Reading a minibinder's interface with sigma-24

The binder covers a largely helical surface of RNA polymerase subunit sigma-24 from Pedobacter yulinensis, where aromatic and aliphatic side chains lie among polar and charged ones. Every structure and binding outcome here is computed, and none has been measured.

Target sequence: MHRGYWHSSPAGEEKWPHILERYNHLMMEEYAPVRALNRAYVYARVHGYSAGIEEAEKLRLSENHHYHGLLAELYSKSDMQKALFHCAEAIKLCKSAVARNLLQARLESLRFSANSNS

Starting binder: SPGRPYSILDAFDFLAGLYGAIDLSRGDPEARRRLLELLRDYEAASEAAKSGAELRRIRESYRRKIREVMA

A model of the two together, with the target as the first chain:
């Protein structure tokens, strides 16, 4: 069966369990921090952000700005203080001026949301 | 479009697709090897990018390359 569906995805959320199964299989072959972080994101799409946070935090990649960027987004729905903390850590750790500028804009957006909705 | 805000999740969405293609190519060692090379090249190119617009262009370019391998 032709399986290009997640590039041209059918509508909705039905693709994510399929993608997670592929990541589980892929992780058995070779570990890499980027793959593990992306699996945690896909896990969050399948099982909810709380479950995805648990998977990401098991990785303990505290010196990796992508780890902090992911957690900032996953926490942004349920724990704004942790979202702000992780976004600030991502800014501190990132080496790219482009990534830092984008993360700074995101931090400002999160701060605005925290002040408007609390 | 130009000026669309960068999202950290856009990077994760792109990688979800590429890793999915890698897994789908398990029975085709040449396609799998090529996709793993694309992953390595993408990681280098994305790290070197100078703008959000360049990142979007890189991702679109690599989506085309992935489609060519999977065709």
């Amino acid at each position: 069966m032709h399986r290009g569906y997640w590039h041209s995805s059918p509508a909705g959320e039905e693709k994510w369990p399929h993608i997670l199964e592929r990541y589980n299989h892929l992780m058995m072959e070779e570990y890499a921090p980027v793959r593990a972080l992306n699996r945690a994101y896909v896990y969050a799409r399948v099982h909810g952000y709380s479950a995805g946070i648990e998977e990401a935090e098991k990785l303990r990649l505290s010196e990796n700005h992508h780890y902090h960027g992911l957690l900032a987004e996953l926490y942004s729905k349920s724990d704004m203080q942790k979202a702000l903390f992780h976004c600030a850590e991502a800014i501190k750790l990132c080496k790219s001026a482009v990534a830092r500028n984008l993360l700074q804009a995101r931090l400002e957006s999160l701060r605005f949301s925290a002040n408007s909705n609390s | 479009s130009p000026g669309r805000p960068y999202s950290i999740l856009d990077a994760f969405d792109f990688l979800a697709g590429l890793y999915g293609a890698i897994d789908l190519s398990r029975g085709d060692p040449e396609a799998r090897r090529r996709l793993l090379e694309l992953l390595r090249d993408y990681e280098a190119a994305s790290e070197a990018a100078k703008s959000g617009a360049e990142l979007r262009r890189i991702r679109e370019s690599y989506r085309r390359k992935i489609r060519e391998v999977m065709a």

The binder has 71 residues in three helices. At the start its first helix makes most of the contacts, with Leu9, Phe12 and Asp13 gathered around target Tyr41. Each variant carries swaps in the binder and is compared with the reference, the best design so far.

1. What does R26K + R32Y do? Binder Arg26, in a loop, forms a salt bridge with target Glu29, while Arg32 in the second helix has no lasting contact. Prediction: The pair is tolerated, scoring level with the reference, which stays. Lys26 keeps the bridge and rests against Glu29, and Tyr32 finds no partner. Keeping the positive charge probably explains why so little changes.

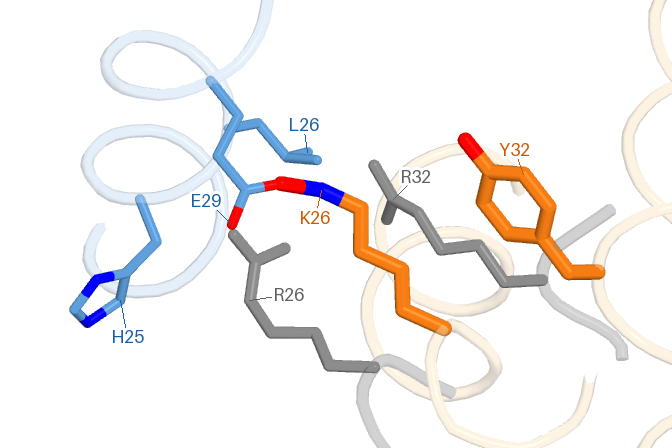
R26K + R32Y near target His25, Leu26 and Glu29, with old side chains gray, new ones orange and target residues blue. These views use one predicted model apiece and draw its polar contacts as dashes; the text goes by what most predictions agree on, which may be fewer bonds.

2. How does R33F + A44R fare? Both positions lie in the binder's second helix, with no regular hold on the target. Prediction: The variant scores above the reference and replaces it. Neither new side chain gains a steady partner. Elsewhere, binder Asp13, Leu24 and Met70 pick up target Trp16, Arg22 and His2, respectively, while Arg26 loses its salt bridge. The benefit may be indirect and cannot be assigned to either swap.

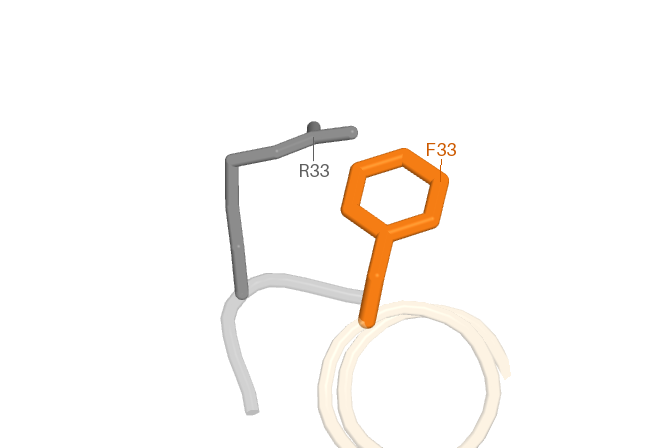
R33F, with no target residue near enough to show.

3. What follows from Y6L + I8N + M70Y? Binder Tyr6 lies against target Leu102, Ile8 against target Gly69 and Leu103, and Met70 against target His2 and Tyr5. Prediction: The combination is severely damaging, leaving no reliable bound arrangement. Putting polar asparagine into Ile8's nonpolar setting is a plausible cause, though three contacting residues change at once.

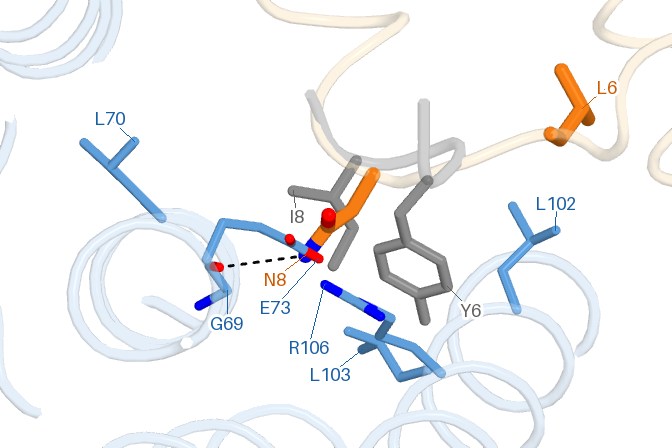
I8N and Y6L beside target Gly69, Leu102 and Leu103.

4. What comes of L24E + L55F? Binder Leu24 ends the first helix against target Trp6 and Arg22, and Leu55 in the third helix grazes target Leu102. Prediction: This variant scores below the reference. Phe55 settles against target Val98 and Leu102, but Glu24 holds nothing, the binder shifts, and its Asp23 loses bonds to target Arg22 and His25. Losing leucine's nonpolar contact may outweigh what the new ring adds.

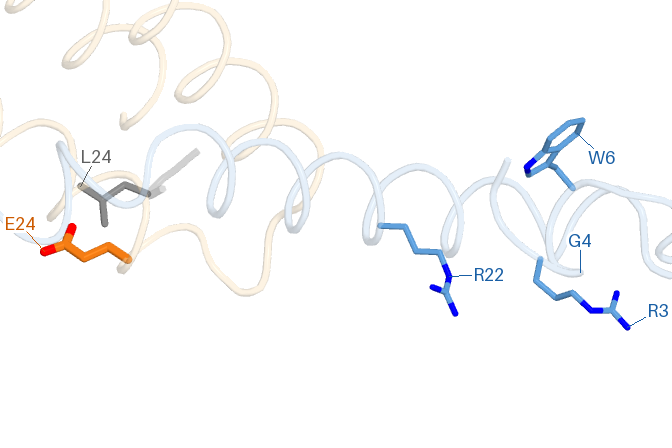
L24E near target Trp6 and Arg22.

5. Does D28N + A45E matter? The binder's loop residue Asp28 just brushes target His2, and Ala45 in the second helix has no consistent partner. Prediction: The pair is damaging. Neither replacement engages the target, while binder Asp23 loses its hydrogen bond to target His25 and binder Met70 leaves target His2. The contacts do not reveal how either swap causes this.

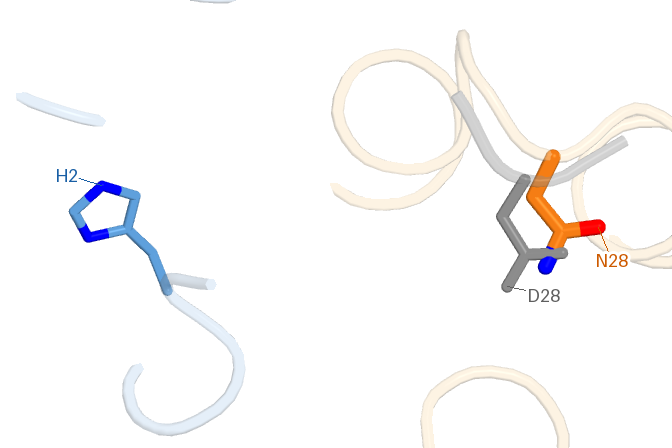
D28N beside target His2.

6. Where does L24A + R44E land? Binder Leu24 rests on target Trp6 and Arg22, whereas Arg44 makes no lasting contact. Prediction: It lands below the reference. Both new residues lack partners, and the binder moves, losing target Trp16 and the salt bridge from its Asp23 to target Arg22. Alanine may be too short to stand in for leucine, although the charge reversal at binder position 44 could also contribute.

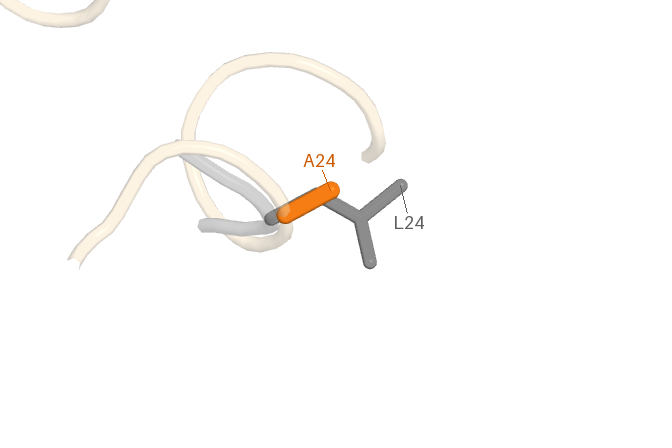
L24A, with the old binder laid onto the new pose and no target residue in range.

7. What is the effect of Y6F + G17Y + A31T? Binder Tyr6 leans on target Leu102, while Gly17 and Ala31 only skim target Tyr5 and His2, respectively. Prediction: Together the swaps are damaging. Phe6 keeps Leu102, Thr31 has no partner, and Tyr17 meets target Trp6 and hydrogen-bonds to target His7. However, binder Asp23 and Arg26 lose their links to target His25. A bulky ring in place of glycine may rearrange this edge of the interface.

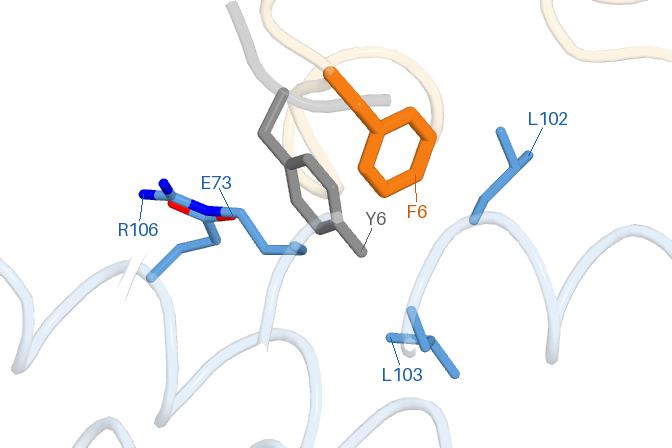
Y6F near target Leu102, Leu103 and Arg106.

8. And G17Y + D23E + Y42F? Binder Gly17 grazes target Tyr5, and Tyr42 has no stable contact. Binder Asp23 forms a salt bridge with target Arg22, hydrogen-bonds to target His25 and touches target Leu26. Prediction: The variant scores below the reference. Tyr17 again reaches target Trp6 and His7, and Phe42 stays unengaged. Glu23 touches Arg22 but forms neither bond, while remaining near the like charge of target Glu29. The longer acid may fit poorly, though Tyr17, shared with the previous variant, is also suspect.

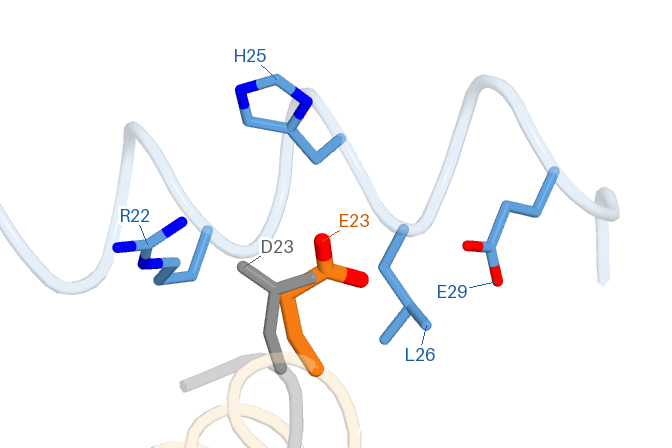
D23E among target Arg22, His25, Leu26 and Glu29.

9. How does the binder take L18F + A71F? Its Leu18, in the first helix, lightly touches target Tyr5, and its terminal Ala71 lightly touches target His2. Prediction: The variant falls far below the reference, with no dependable placement on the target. The larger rings might crowd the interface or disturb the binder's own core, but such faint original contacts cannot settle the cause.

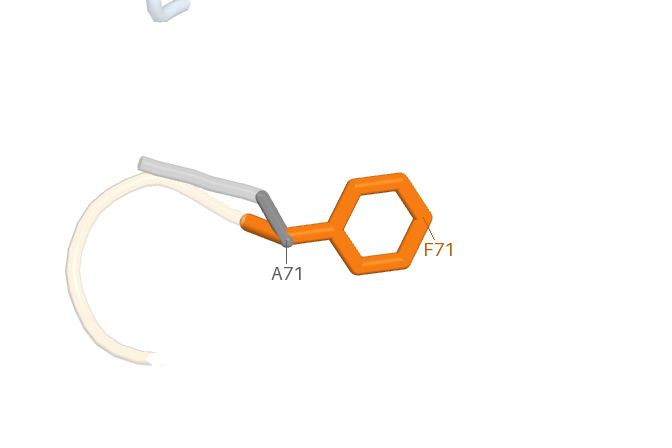
A71F, with the variant laid onto the earlier design's pose and no target residue in range.

10. What happens with L15V + Y19N + R26V? Binder Leu15 has a backbone hydrogen bond with target Tyr23, and Tyr19 lies against target Tyr23, Leu26 and Arg35. Binder Arg26 touches target His25, near the like charge of target Arg22. Prediction: The set is damaging. The binder shifts, Val15 merely grazes target Tyr23 and Asn38, and Val26 has no partner. Asn19 touches and hydrogen-bonds to Tyr23 alone, suggesting that a small amide cannot replace the ring's broad surface.

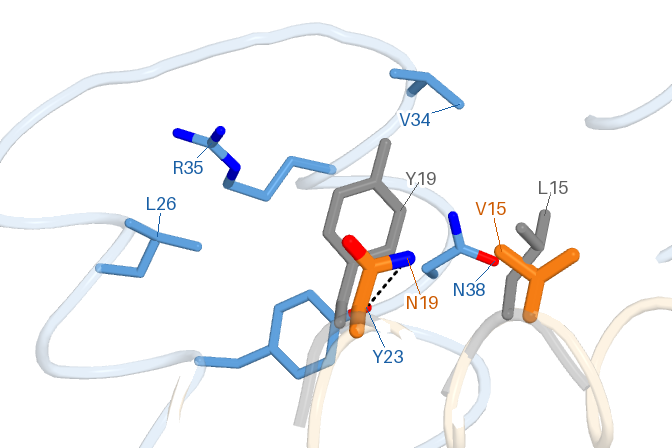
Y19N and L15V near target Tyr23, Arg35 and Asn38.

11. What about A16I + L24E? Both sit in the binder's first helix, Ala16 against target Trp16, and Leu24 against target Trp6 and Arg22. Prediction: The pair scores below the reference. Ile16 reaches target Tyr23, Asn38, Tyr41 and Val42, and Glu24 forms a salt bridge with Arg22. Yet binder Leu15 and Tyr19 lose their links to Tyr23. The branched isoleucine may displace its neighbors, and Glu24 again gives up leucine's contact with Trp6.

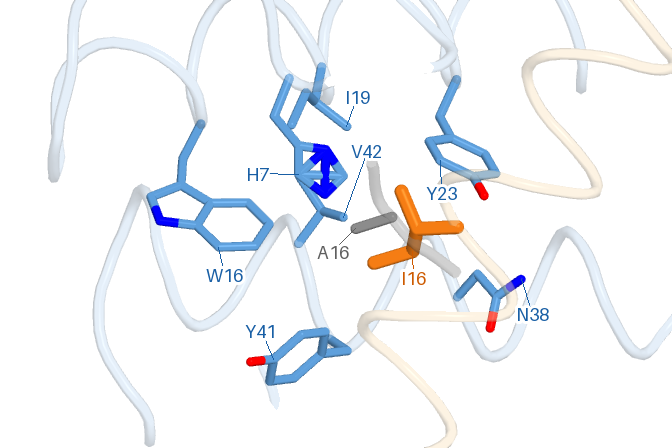
A16I among target Trp16, Tyr23, Asn38, Tyr41 and Val42.

12. How does S7F + R26S compare? Both are binder loop positions: Ser7 has no regular partner, and Arg26 rests on target His25. Prediction: These swaps are damaging. Phe7 covers target Leu102 and Leu103, while binder Tyr6 leaves Leu102 and hydrogen-bonds to target Arg106. Ser26 holds nothing, and binder Asp23 loses its bond to His25. The new ring seems to take over an existing contact, which may not offset the losses.

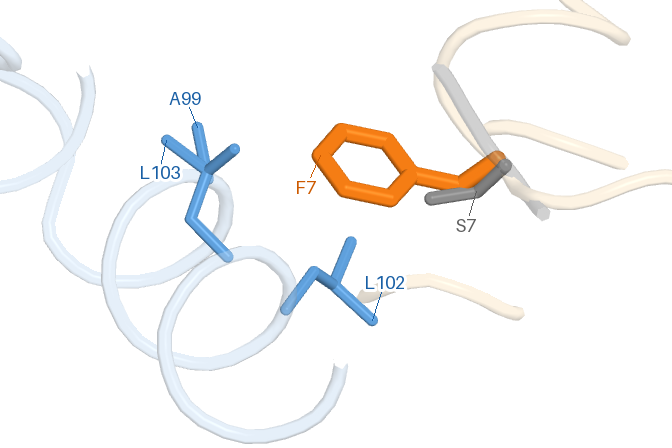
S7F beside target Ala99, Leu102 and Leu103.

13. What does Y6M + A31G + R63Q bring? Binder Tyr6 sits on target Leu102, while Ala31 and Arg63 brush target His2 and His7, respectively. Prediction: The trio is tolerated, with no clear change, so the reference stands. Met6 only skims Leu102, and Gly31 and Gln63 lack partners. As the binder shifts, its Ile8 reaches target Leu102 and Arg106, perhaps compensating for the missing ring.

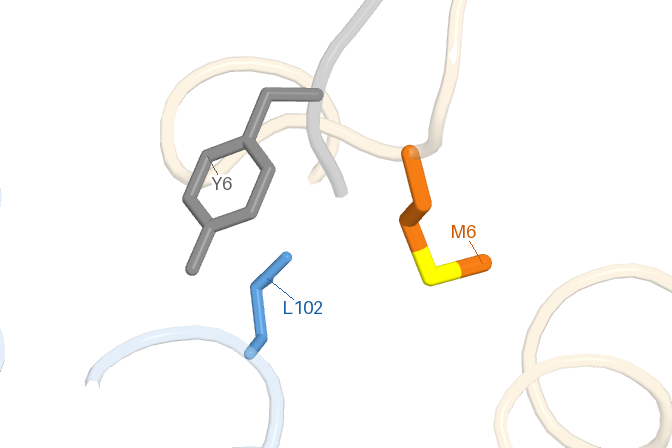
Y6M at target Leu102, with the old binder laid onto the new pose.

14. What results from L24Y + L55Q? Binder Leu24 contacts target Trp6 and Arg22, and Leu55 sits at the fringe of target Leu102. Prediction: The variant scores below the reference. Tyr24 finds no steady partner, Gln55 only grazes target Val98 and Leu102, and links to target His25 and His2 disappear. Leucine's shape may suit position 24 in this arrangement, since acidic, small and aromatic replacements all lose Trp6, though none is tested alone.

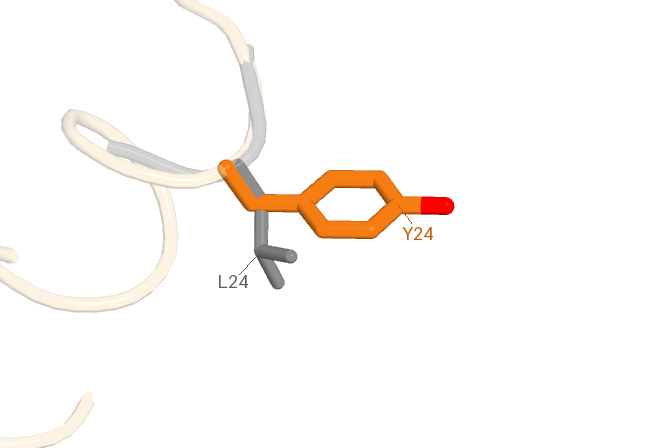
L24Y, with the old binder laid onto the new pose and no target residue in range.

15. How does Y19F + D28N + E37R turn out? Binder Tyr19 rests on target Tyr23, Leu26 and Arg35, Asp28 grazes target His2, and Glu37 in the second helix has no lasting contact. Prediction: The combination is strongly advantageous and becomes the reference. The binder repositions, leaving target Trp16 and bringing Phe19 against target Val34, Arg35 and Asn38. Binder Ile22 gains target Met28, and binder Asp23 forms a salt bridge with Arg35. Asn28 has no partner, and Arg37 just brushes Tyr23. Dropping the hydroxyl may let the ring settle beside nonpolar Val34, but removing two negative charges could matter too.

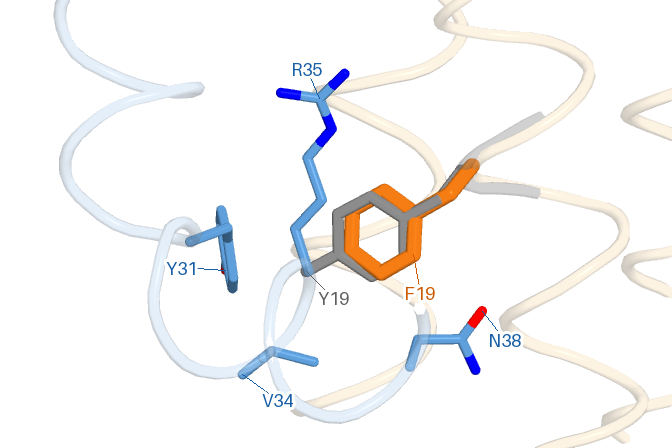
Y19F near target Tyr31, Val34, Arg35 and Asn38, with the old binder laid onto the new pose.

16. What does A16R + A49G do? Binder Ala16 now has a backbone hydrogen bond with target Asn38, and the loop residue Ala49 lightly touches target Val98. Prediction: The pair scores far below the reference, and no credible complex emerges. A long cation may be crowded at this close approach and repelled by nearby target Arg45, while glycine could loosen the binder's loop.

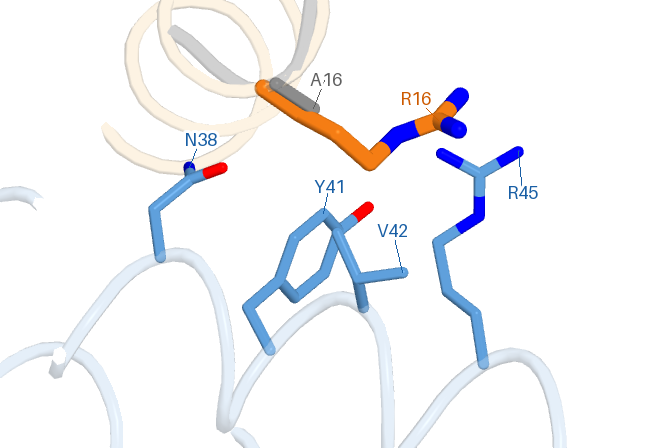
A16R near target Asn38, Tyr41, Val42 and Arg45, with the variant laid onto the earlier design's pose.

The best design overall is variant 15, which carries R33F + A44R and Y19F + D28N + E37R. It is predicted to be far better than the start, with a confidently modelled interface.

Final binder: SPGRPYSILDAFDFLAGLFGAIDLSRGNPEARFRLLRLLRDYERASEAAKSGAELRRIRESYRRKIREVMA

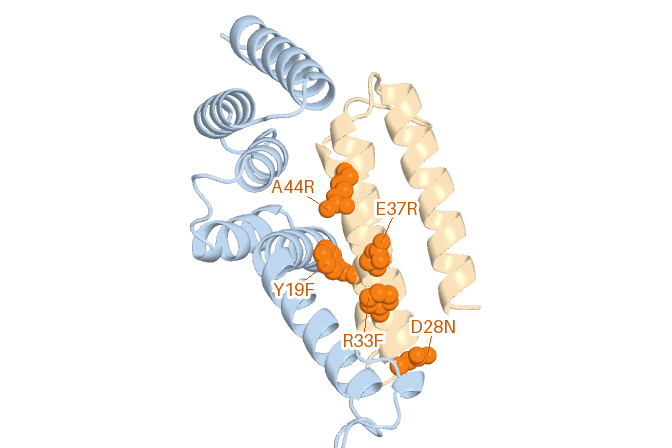
The final complex, with the target pale blue, the binder pale orange and side chains that differ from the start as orange spheres.

The predictions favor a first helix with nonpolar anchors: Ile8 on target Gly69, Leu9 on target Tyr41 and Glu73, and Phe12 among target Leu37, Asn38, Tyr41, His66 and Leu70. They also favor a small residue at binder position 16, close to target Asn38, and a phenyl ring at 19, beside target Val34. Acidic binder Asp13 and Asp23 complement target Arg45 and Arg35.

In the final model the second helix also carries the interface. Its Phe33 lies on target Leu20 and Tyr23, Leu36 on target Asn24, Met27 and Met28, and Leu39 and Glu43 on target Tyr31, which Glu43 hydrogen-bonds. Binder Tyr6 and Leu55 cover nonpolar target Leu102 and Val98.

Because swaps always come in groups, the cautions are inferences. The predictions disfavor a polar residue at binder position 8, bulk at 16 or 17, a small amide at 19 and, in the earlier arrangement, replacing Leu24. Above all, they discourage gaining a new contact at the cost of established ones.